Target, a SnoaL-like domain-containing protein from the Mycobacterium simiae complex: MTELNHPQPQLVFDIVDTMDVDKLATLFAEGARVVFGNQAPYVGQEAIKRGAKDFFDTIAGLKHTLMRVWEVGDDTIAHVEATYQRKDGTEVSLPVATIYHTNGDGKIDDYRVFFDVTPIYM

Starting antibody Fv, with heavy chain (HC) and light chain (LC) variable domains: VH: EVQLLESGGGLEQPGGSLRLSCVVSGFTEPPIAENWVRQAPGKGLEWVAIILPVGNLTYHADSVKGRFTISRDDSKNTLFLQMNNLRAEDTAVYYCTTRTKTKKNPYTYFWGQGTLVTVSS VL: DIVMTQSPLSLPVSPGEPASISCRSTQSLLFEDRNLLDWYLQKPGQSPQLLIYLASNRASGVPDRFSGSGSGTYFTLKISRVEAEDFGVYYCVQRLELPMTFGQGTKLEIK

Backbone model:
Amino acid sequence: MTELNHPQPQLVFDIVDTMDVDKLATLFAEGARVVFGNQAPYVGQEAIKRGAKDFFDTIAGLKHTLMRVWEVGDDTIAHVEATYQRKDGTEVSLPVATIYHTNGDGKIDDYRVFFDVTPIYM
Amino acid sequence: EVQLLESGGGLEQPGGSLRLSCVVSGFTEPPIAENWVRQAPGKGLEWVAIILPVGNLTYHADSVKGRFTISRDDSKNTLFLQMNNLRAEDTAVYYCTTRTKTKKNPYTYFWGQGTLVTVSS
Amino acid sequence: DIVMTQSPLSLPVSPGEPASISCRSTQSLLFEDRNLLDWYLQKPGQSPQLLIYLASNRASGVPDRFSGSGSGTYFTLKISRVEAEDFGVYYCVQRLELPMTFGQGTKLEIK
Repeated sequence: MTELNHPQPQLVFDIVDTMDVDKLATLFAEGARVVFGNQAPYVGQEAIKRGAKDFFDTIAGLKHTLMRVWEVGDDTIAHVEATYQRKDGTEVSLPVATIYHTNGDGKIDDYRVFFDVTPIYM
Repeated sequence: EVQLLESGGGLEQPGGSLRLSCVVSGFTEPPIAENWVRQAPGKGLEWVAIILPVGNLTYHADSVKGRFTISRDDSKNTLFLQMNNLRAEDTAVYYCTTRTKTKKNPYTYFWGQGTLVTVSS
Repeated sequence: DIVMTQSPLSLPVSPGEPASISCRSTQSLLFEDRNLLDWYLQKPGQSPQLLIYLASNRASGVPDRFSGSGSGTYFTLKISRVEAEDFGVYYCVQRLELPMTFGQGTKLEIK
């Protein structure tokens, strides 16, 4: 294998933006680890779907705008502007760093979201 | 209408413990920011702690960090403040406050009536 | 921490007169075209009640004699004609960042 096969960041974020936990889960390997802000890790498909559902249930919409990408080996580092639609119809846009590692099957096995979640709820 | 009912205040000695409760009712959407705010006698308002609806994330004021713990029981719509190692400066009326929605009100902060905590030797 | 400074700390007025209270923050409260600053009234013996949210929006049931204005680091609460039920202590609070911080309070009292 002379080239890495990994999901493109725009495709990844387009799937996350659907807020569909079953579609989201297709990005991840069976034993994948997701870290969302300062929360404890979600490990495995069922934990990831439940964690995602719990978060999606608190908002009305989500949109990632890709600002810049670095690819280093099997790691992808993305600076995004994430816009969260609140259930009262207002929005907040936050800077987010997302770092993910892709395995040999083209699945994400480590996915970390670095941001401060508090402005969504304040 | 939205109702917040605090309980658990009382008289305690320095070094003692108390647990405050706040039962929330009358909302049409789950609360999205639940806080404790306190007011020492004759003084202004001081934020104490917040719990967010995601990940059980909590934040505490520096003056209480390590001594007080905010928590929530979602099945009972009840907010708690566990207060350990109480000090005289913790003497205050403690209010719970939360952002929630009703049929008549948008997401705004609703406040309870408060519960008095007195810490004296 | 963001420090909130209110002025005046005591405001004697007669019923029917206007009142104006200011609140200043040590850093801008403007975030995404919204000022994360709220105003509360605490009447004697009562819990605080929300008057104005996001600097300028009246909460449900708040009379139109109350208005909020300002942006960034300086905010004003105005009462066009003070009524008997308006006496008490007024607080501003920022909710841009934790810890949420309150001004010291402005006591609106009968002259």

The site spanned helical target residues (F55, T58, T118, P119, Y121), strand residues (including F36, R86 and T90 to L94) and loop residues (including Q39, K87, D88, V117 and M122). Numbering runs sequentially along each chain. All structures and binding effects here were computed, not measured. Each candidate was built on and compared with the reference, the best design up to that point.

## Candidate 1: HC Y107→A

The predicted binding outcome for HC Y107→A, relative to the starting reference, was a loss. In CDR-H3, Y107 had rested against target K87 and D88. The alanine variant could not be placed reliably, suggesting that a methyl group was too small to support this loop contact.

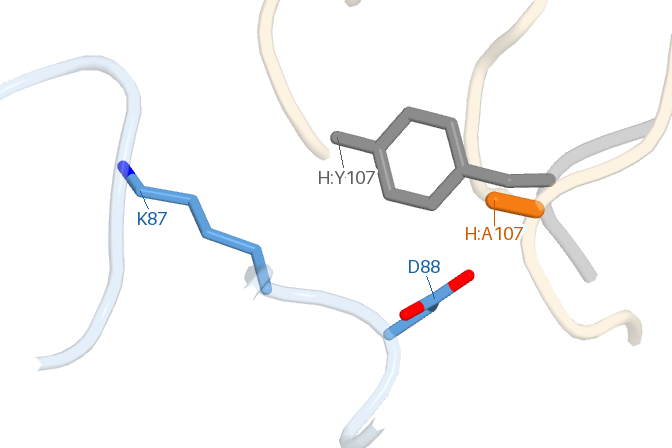
HC Y107→A beside target K87 and D88, with the old side chain gray, the new one orange and target residues blue. These views use one predicted model apiece and draw its polar contacts as dashes; the description keeps to bonds found in a majority of the models.

## Candidate 2: HC L52→I

Introducing HC L52→I sharply decreased predicted affinity. L52, in CDR-H2, had nestled against target T118 and Y121, whereas isoleucine gave no dependable binding geometry. The two are equal in size, but isoleucine branches closer to the backbone, so shape probably mattered.

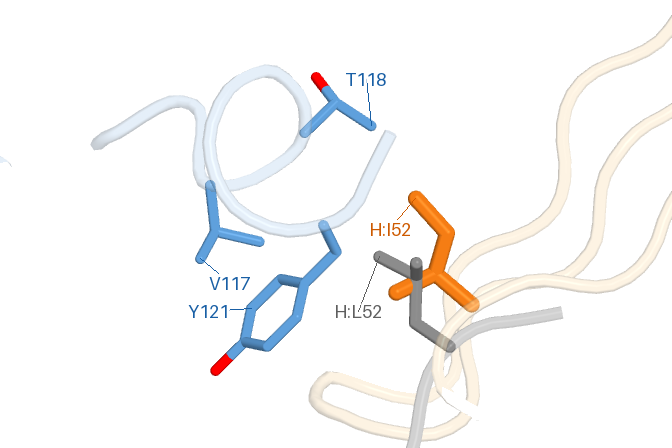
HC L52→I with target V117, T118 and Y121.

## Candidate 3: HC L52→F

Once HC L52→F was introduced, the antibody became a much weaker binder in the model. No convincing arrangement replaced leucine's fit against target T118 and Y121. With both hydrophobic substitutes faring badly, the space appeared to require leucine's particular outline.

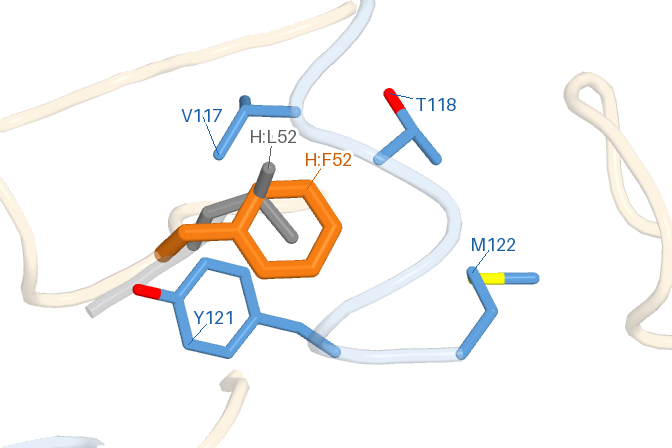
HC L52→F with target V117, T118, Y121 and M122.

## Candidate 4: HC G55→H

Computed binding strength for HC G55→H seemed far lower than for the reference. This CDR-H2 glycine had only grazed target Q39, and the variant's placement was uncertain. Glycine takes little room and permits unusual backbone angles, and histidine may have compromised either property.

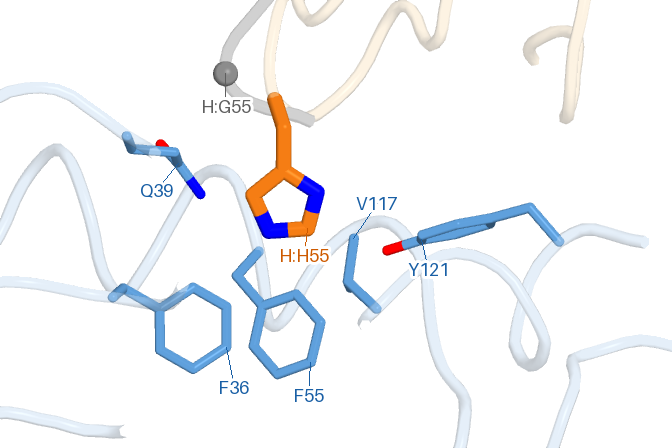
HC G55→H laid onto the earlier design's pose, with target F36, Q39, F55, V117 and Y121.

## Candidate 5: HC G55→L

For HC G55→L, the predicted outcome was a large loss. Glycine's faint contact with target Q39 gave way to an unresolved complex. Since a nonpolar side chain also fared badly, crowding or backbone strain looked likelier than a polarity mismatch.

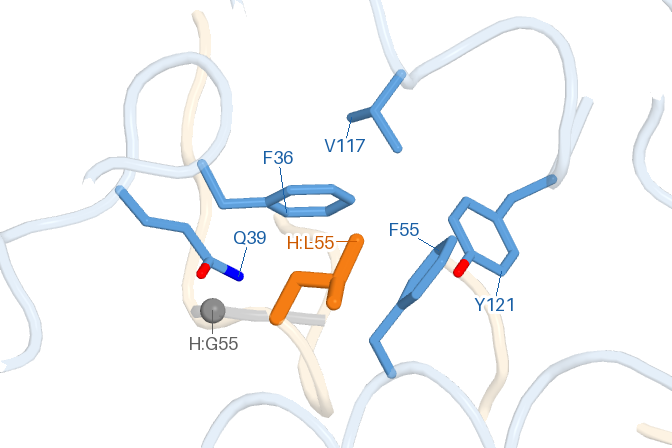
HC G55→L with target F36, Q39, F55, V117 and Y121.

## Candidate 6: HC A33→T

Introducing HC A33→T increased predicted affinity, making this candidate the reference. In CDR-H1, alanine had scarcely reached target Y121. Threonine packed against it, as neighbouring HC I32 now did too. A slightly larger side chain apparently filled spare room beside the ring, outweighing lost packing between LC R95 and target M122.

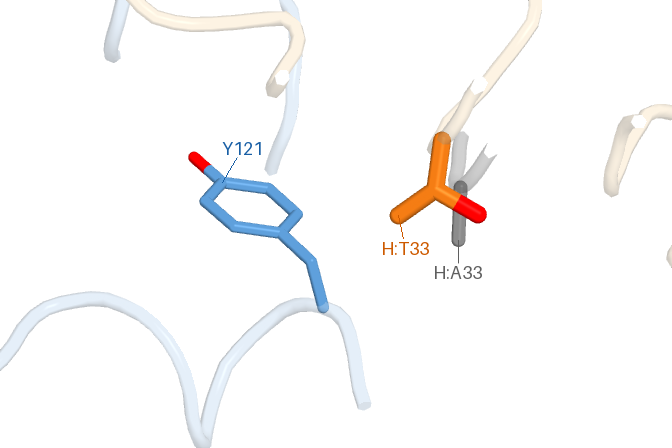
HC A33→T beside target Y121.

## Candidate 7: HC V54→K

With HC V54→K, the antibody was predicted to become a far weaker binder. The CDR-H2 valine had sat against target F55, V117 and Y121, and lysine yielded no trustworthy pose. A long, charged side chain was probably ill suited to this hydrophobic patch.

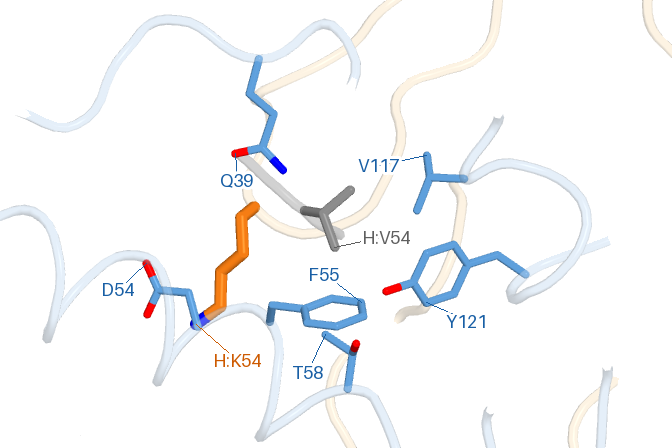
HC V54→K laid onto the earlier design's pose, with target Q39, D54, F55, T58, V117 and Y121.

## Candidate 8: LC M100→I

Predicted binding strength for LC M100→I seemed level with the reference, which kept methionine. Both residues packed against target M122 from CDR-L3, suggesting that this contact was less particular about hydrophobic shape than the one at HC L52.

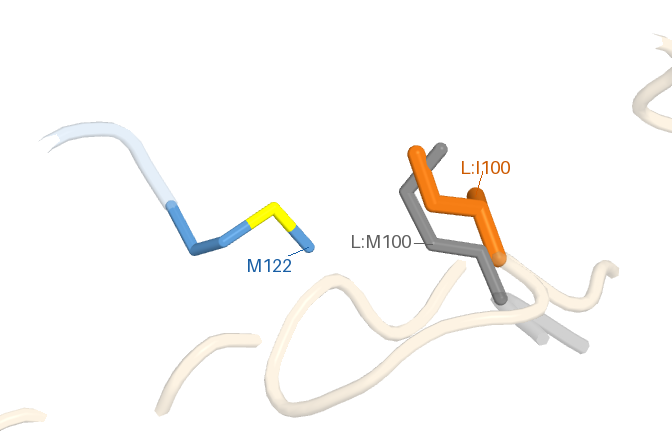
LC M100→I beside target M122.

## Candidate 9: HC P53→N

The computed outcome for HC P53→N was a heavy loss. Proline had contacted target T58 and Y121 from CDR-H2, but the asparagine variant lacked a well-defined binding mode. Proline's ring offers both nonpolar surface and backbone restraint, and either may have been missed.

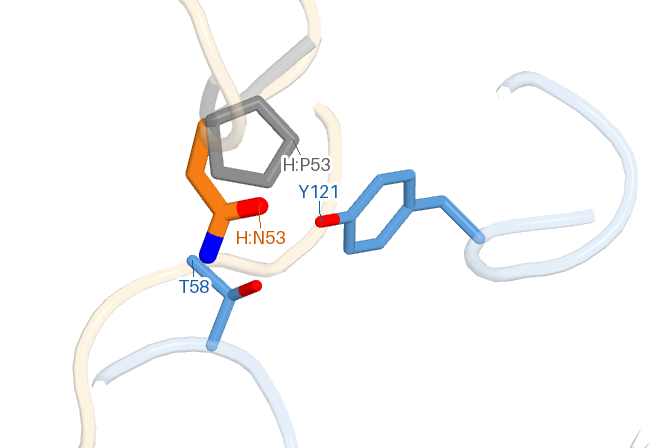
HC P53→N laid onto the earlier design's pose, with target T58 and Y121.

## Candidate 10: HC P53→F

Introducing HC P53→F greatly reduced modelled affinity and left the antibody's position in doubt. Hydrophobicity alone did not replace proline against target T58 and Y121, which pointed to its compactness or its control of the loop.

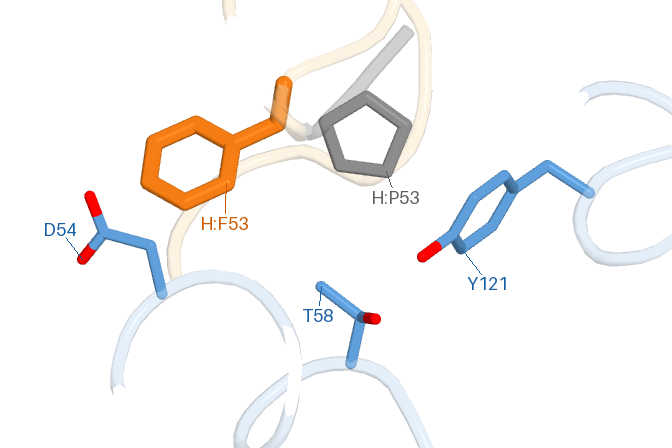
HC P53→F with target D54, T58 and Y121.

## Candidate 11: HC G55→Y

Once HC G55→Y was in place, the antibody became a much weaker predicted binder. In the reference, glycine brushed target Q39 and Y42. Tyrosine, like histidine and leucine, produced no credible complex, again suggesting little tolerance for bulk.

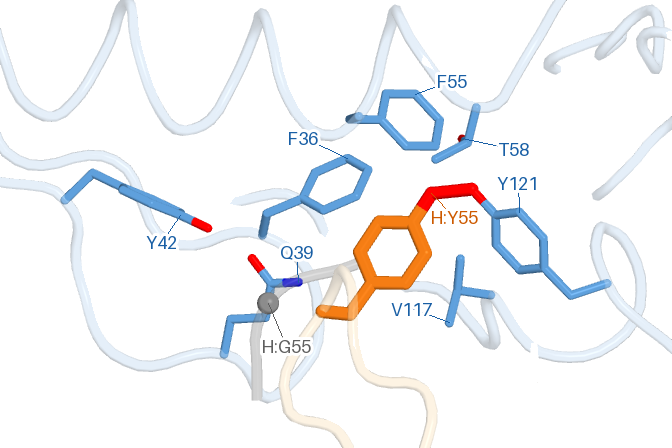
HC G55→Y with target F36, Q39, Y42, F55, T58, V117 and Y121.

## Candidate 12: HC E29→D

Expected binding strength for HC E29→D was about level with the reference, so glutamate stayed. It had only skimmed target K87 from CDR-H1, and the shorter aspartate made no lasting contact. So marginal an interaction probably contributed little.

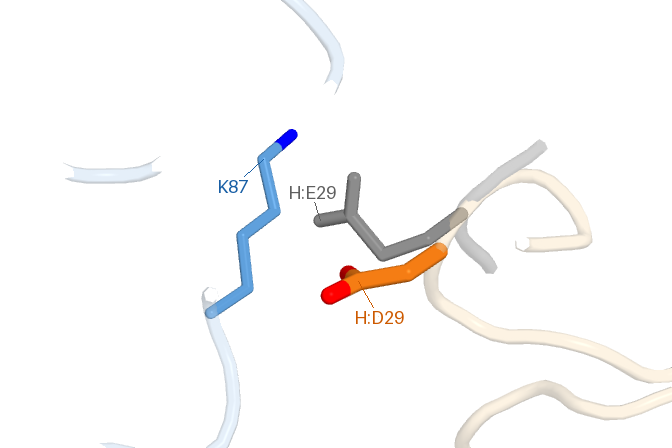
HC E29→D near target K87.

## Candidate 13: HC V54→S

The predicted outcome for HC V54→S was a loss. Serine hydrogen-bonded to target Q39 through both its backbone and side chain and still touched target Y121, but valine's packing with target F55 and V117 disappeared. The new polar contacts apparently could not repay the lost hydrophobic ones.

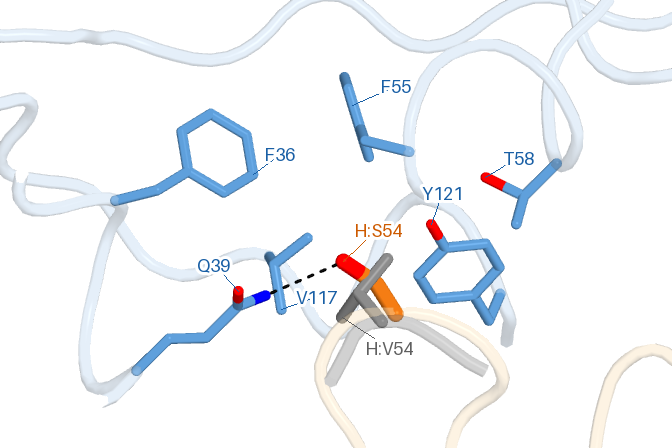
HC V54→S with target F36, Q39, F55, T58, V117 and Y121.

## Candidate 14: LC E32→Q

Introducing LC E32→Q raised predicted affinity, and it joined HC A33→T in the reference. This CDR-L1 position kept its hydrogen bond to the backbone of target S93, while its packing shifted from target V92 to S93. LC R34 gained a hydrogen bond to the backbone of target E91, although HC R99 approached the like-charged target R86. A neutral amide may have suited this strand better, bonding without placing negative charge near target E91.

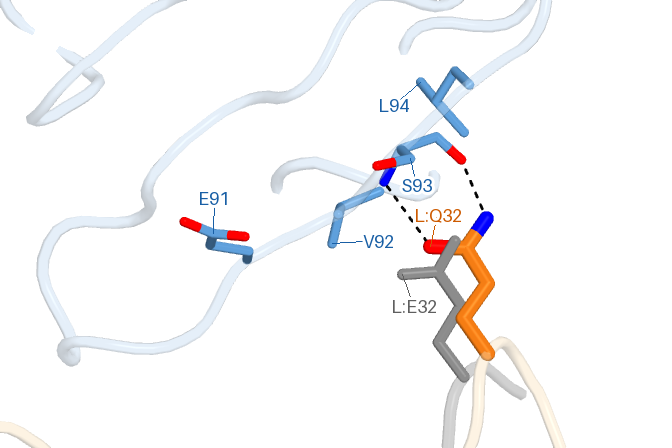
LC E32→Q with target E91, V92, S93 and L94.

## Candidate 15: HC Y107→L

With HC Y107→L, the antibody became neither a tighter nor a weaker binder in the model, and tyrosine was retained. Leucine preserved the packing against target D88. Elsewhere, the LC R34 bond to target E91 vanished, but so did the close approach of HC R99 to target R86, perhaps offsetting it. Given the alanine result, bulk seemed more important here than aromaticity.

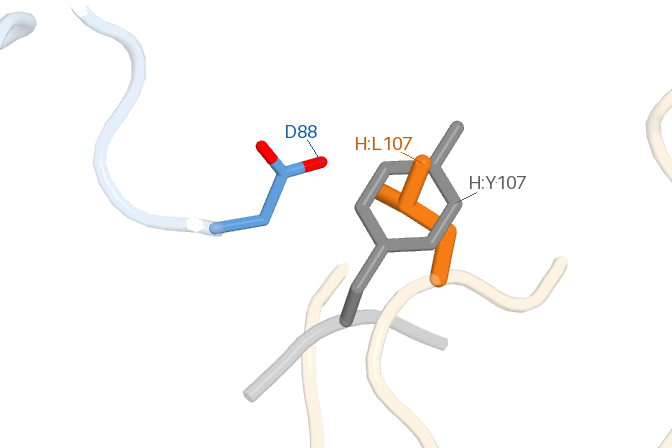
HC Y107→L beside target D88.

## Candidate 16: HC K101→L

Computed binding strength for HC K101→L seemed higher than for the reference, and the mutation was carried forward. The CDR-H3 lysine had made no persistent target contact, whereas leucine lay against target R86 and D88. HC K103 also gained contact with target D88, which lost its salt bridge to HC R99 and its packing with HC Y107. Leucine plausibly used the nonpolar parts of these charged residues while removing positive charge near target R86.

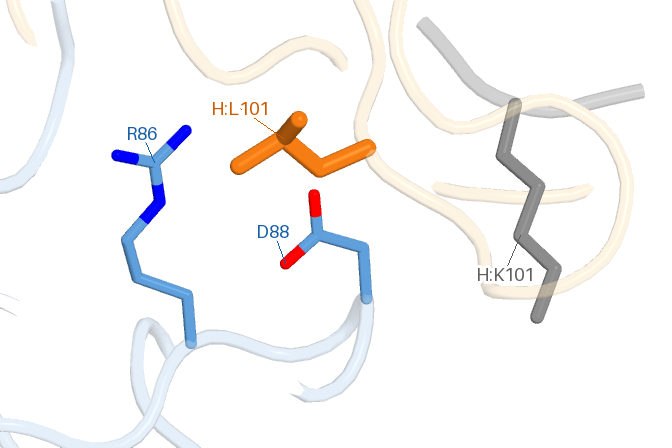
HC K101→L with target R86 and D88, the old binder laid onto the new pose.

## Candidate 17: HC N105→H

The predicted outcome for HC N105→H was a wash, leaving the reference unchanged. Neither residue engaged the target steadily from CDR-H3. Elsewhere, HC P31 picked up packing with target T58 and Y121, and HC T33 traded packing on target Y121 for a hydrogen bond to its backbone. HC I32 lost target Y121, and HC P53 lost target T58. No direct contact explained this reshuffling.

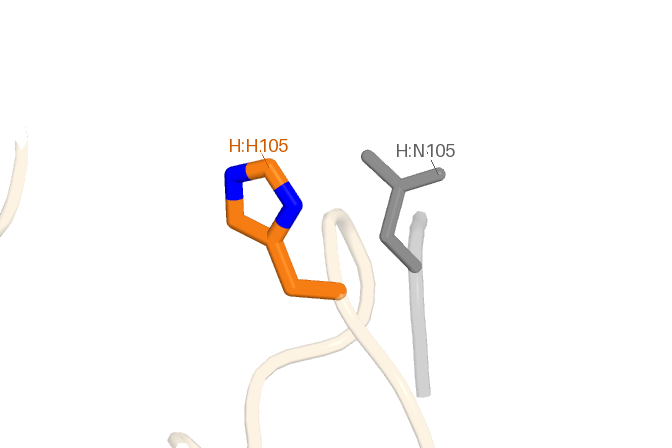
HC N105→H, with no target residue close enough to be drawn.

## The final design

The best design was candidate 16, combining HC A33→T + LC E32→Q + HC K101→L. It was predicted to bind far better than the starting antibody, with a confidently modelled interface.

Final sequence: VH: EVQLLESGGGLEQPGGSLRLSCVVSGFTEPPITENWVRQAPGKGLEWVAIILPVGNLTYHADSVKGRFTISRDDSKNTLFLQMNNLRAEDTAVYYCTTRTLTKKNPYTYFWGQGTLVTVSS VL: DIVMTQSPLSLPVSPGEPASISCRSTQSLLFQDRNLLDWYLQKPGQSPQLLIYLASNRASGVPDRFSGSGSGTYFTLKISRVEAEDFGVYYCVQRLELPMTFGQGTKLEIK

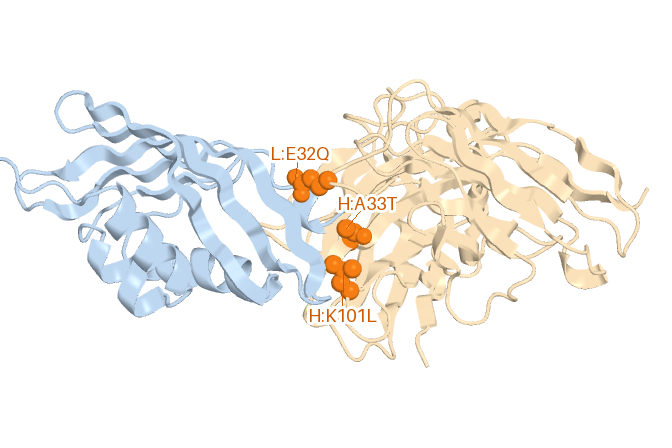
The whole final complex, with the target pale blue, the binder pale orange and side chains that differ from the start as orange spheres.

## What this target wants

The predictions favored close, compact packing around target Y121, supplied by HC I32, T33, L52, P53 and V54, with the valine also reaching target F36, F55 and V117. Target M122 was held by LC R95, L98 and M100, where isoleucine served equally well. HC R99 and LC R95, never varied, hydrogen-bonded to the backbone at this end of the target.

Away from that core, the models preferred a neutral amide at LC 32 beside target S93, leucine over lysine at HC 101 against target R86 and D88, and a substantial side chain, tyrosine or leucine, at HC 107. They argued against reshaping HC L52, replacing HC P53, putting polar or charged residues at HC 54, or adding bulk at HC G55. The predicted gains came from modest changes around an intact CDR-H2.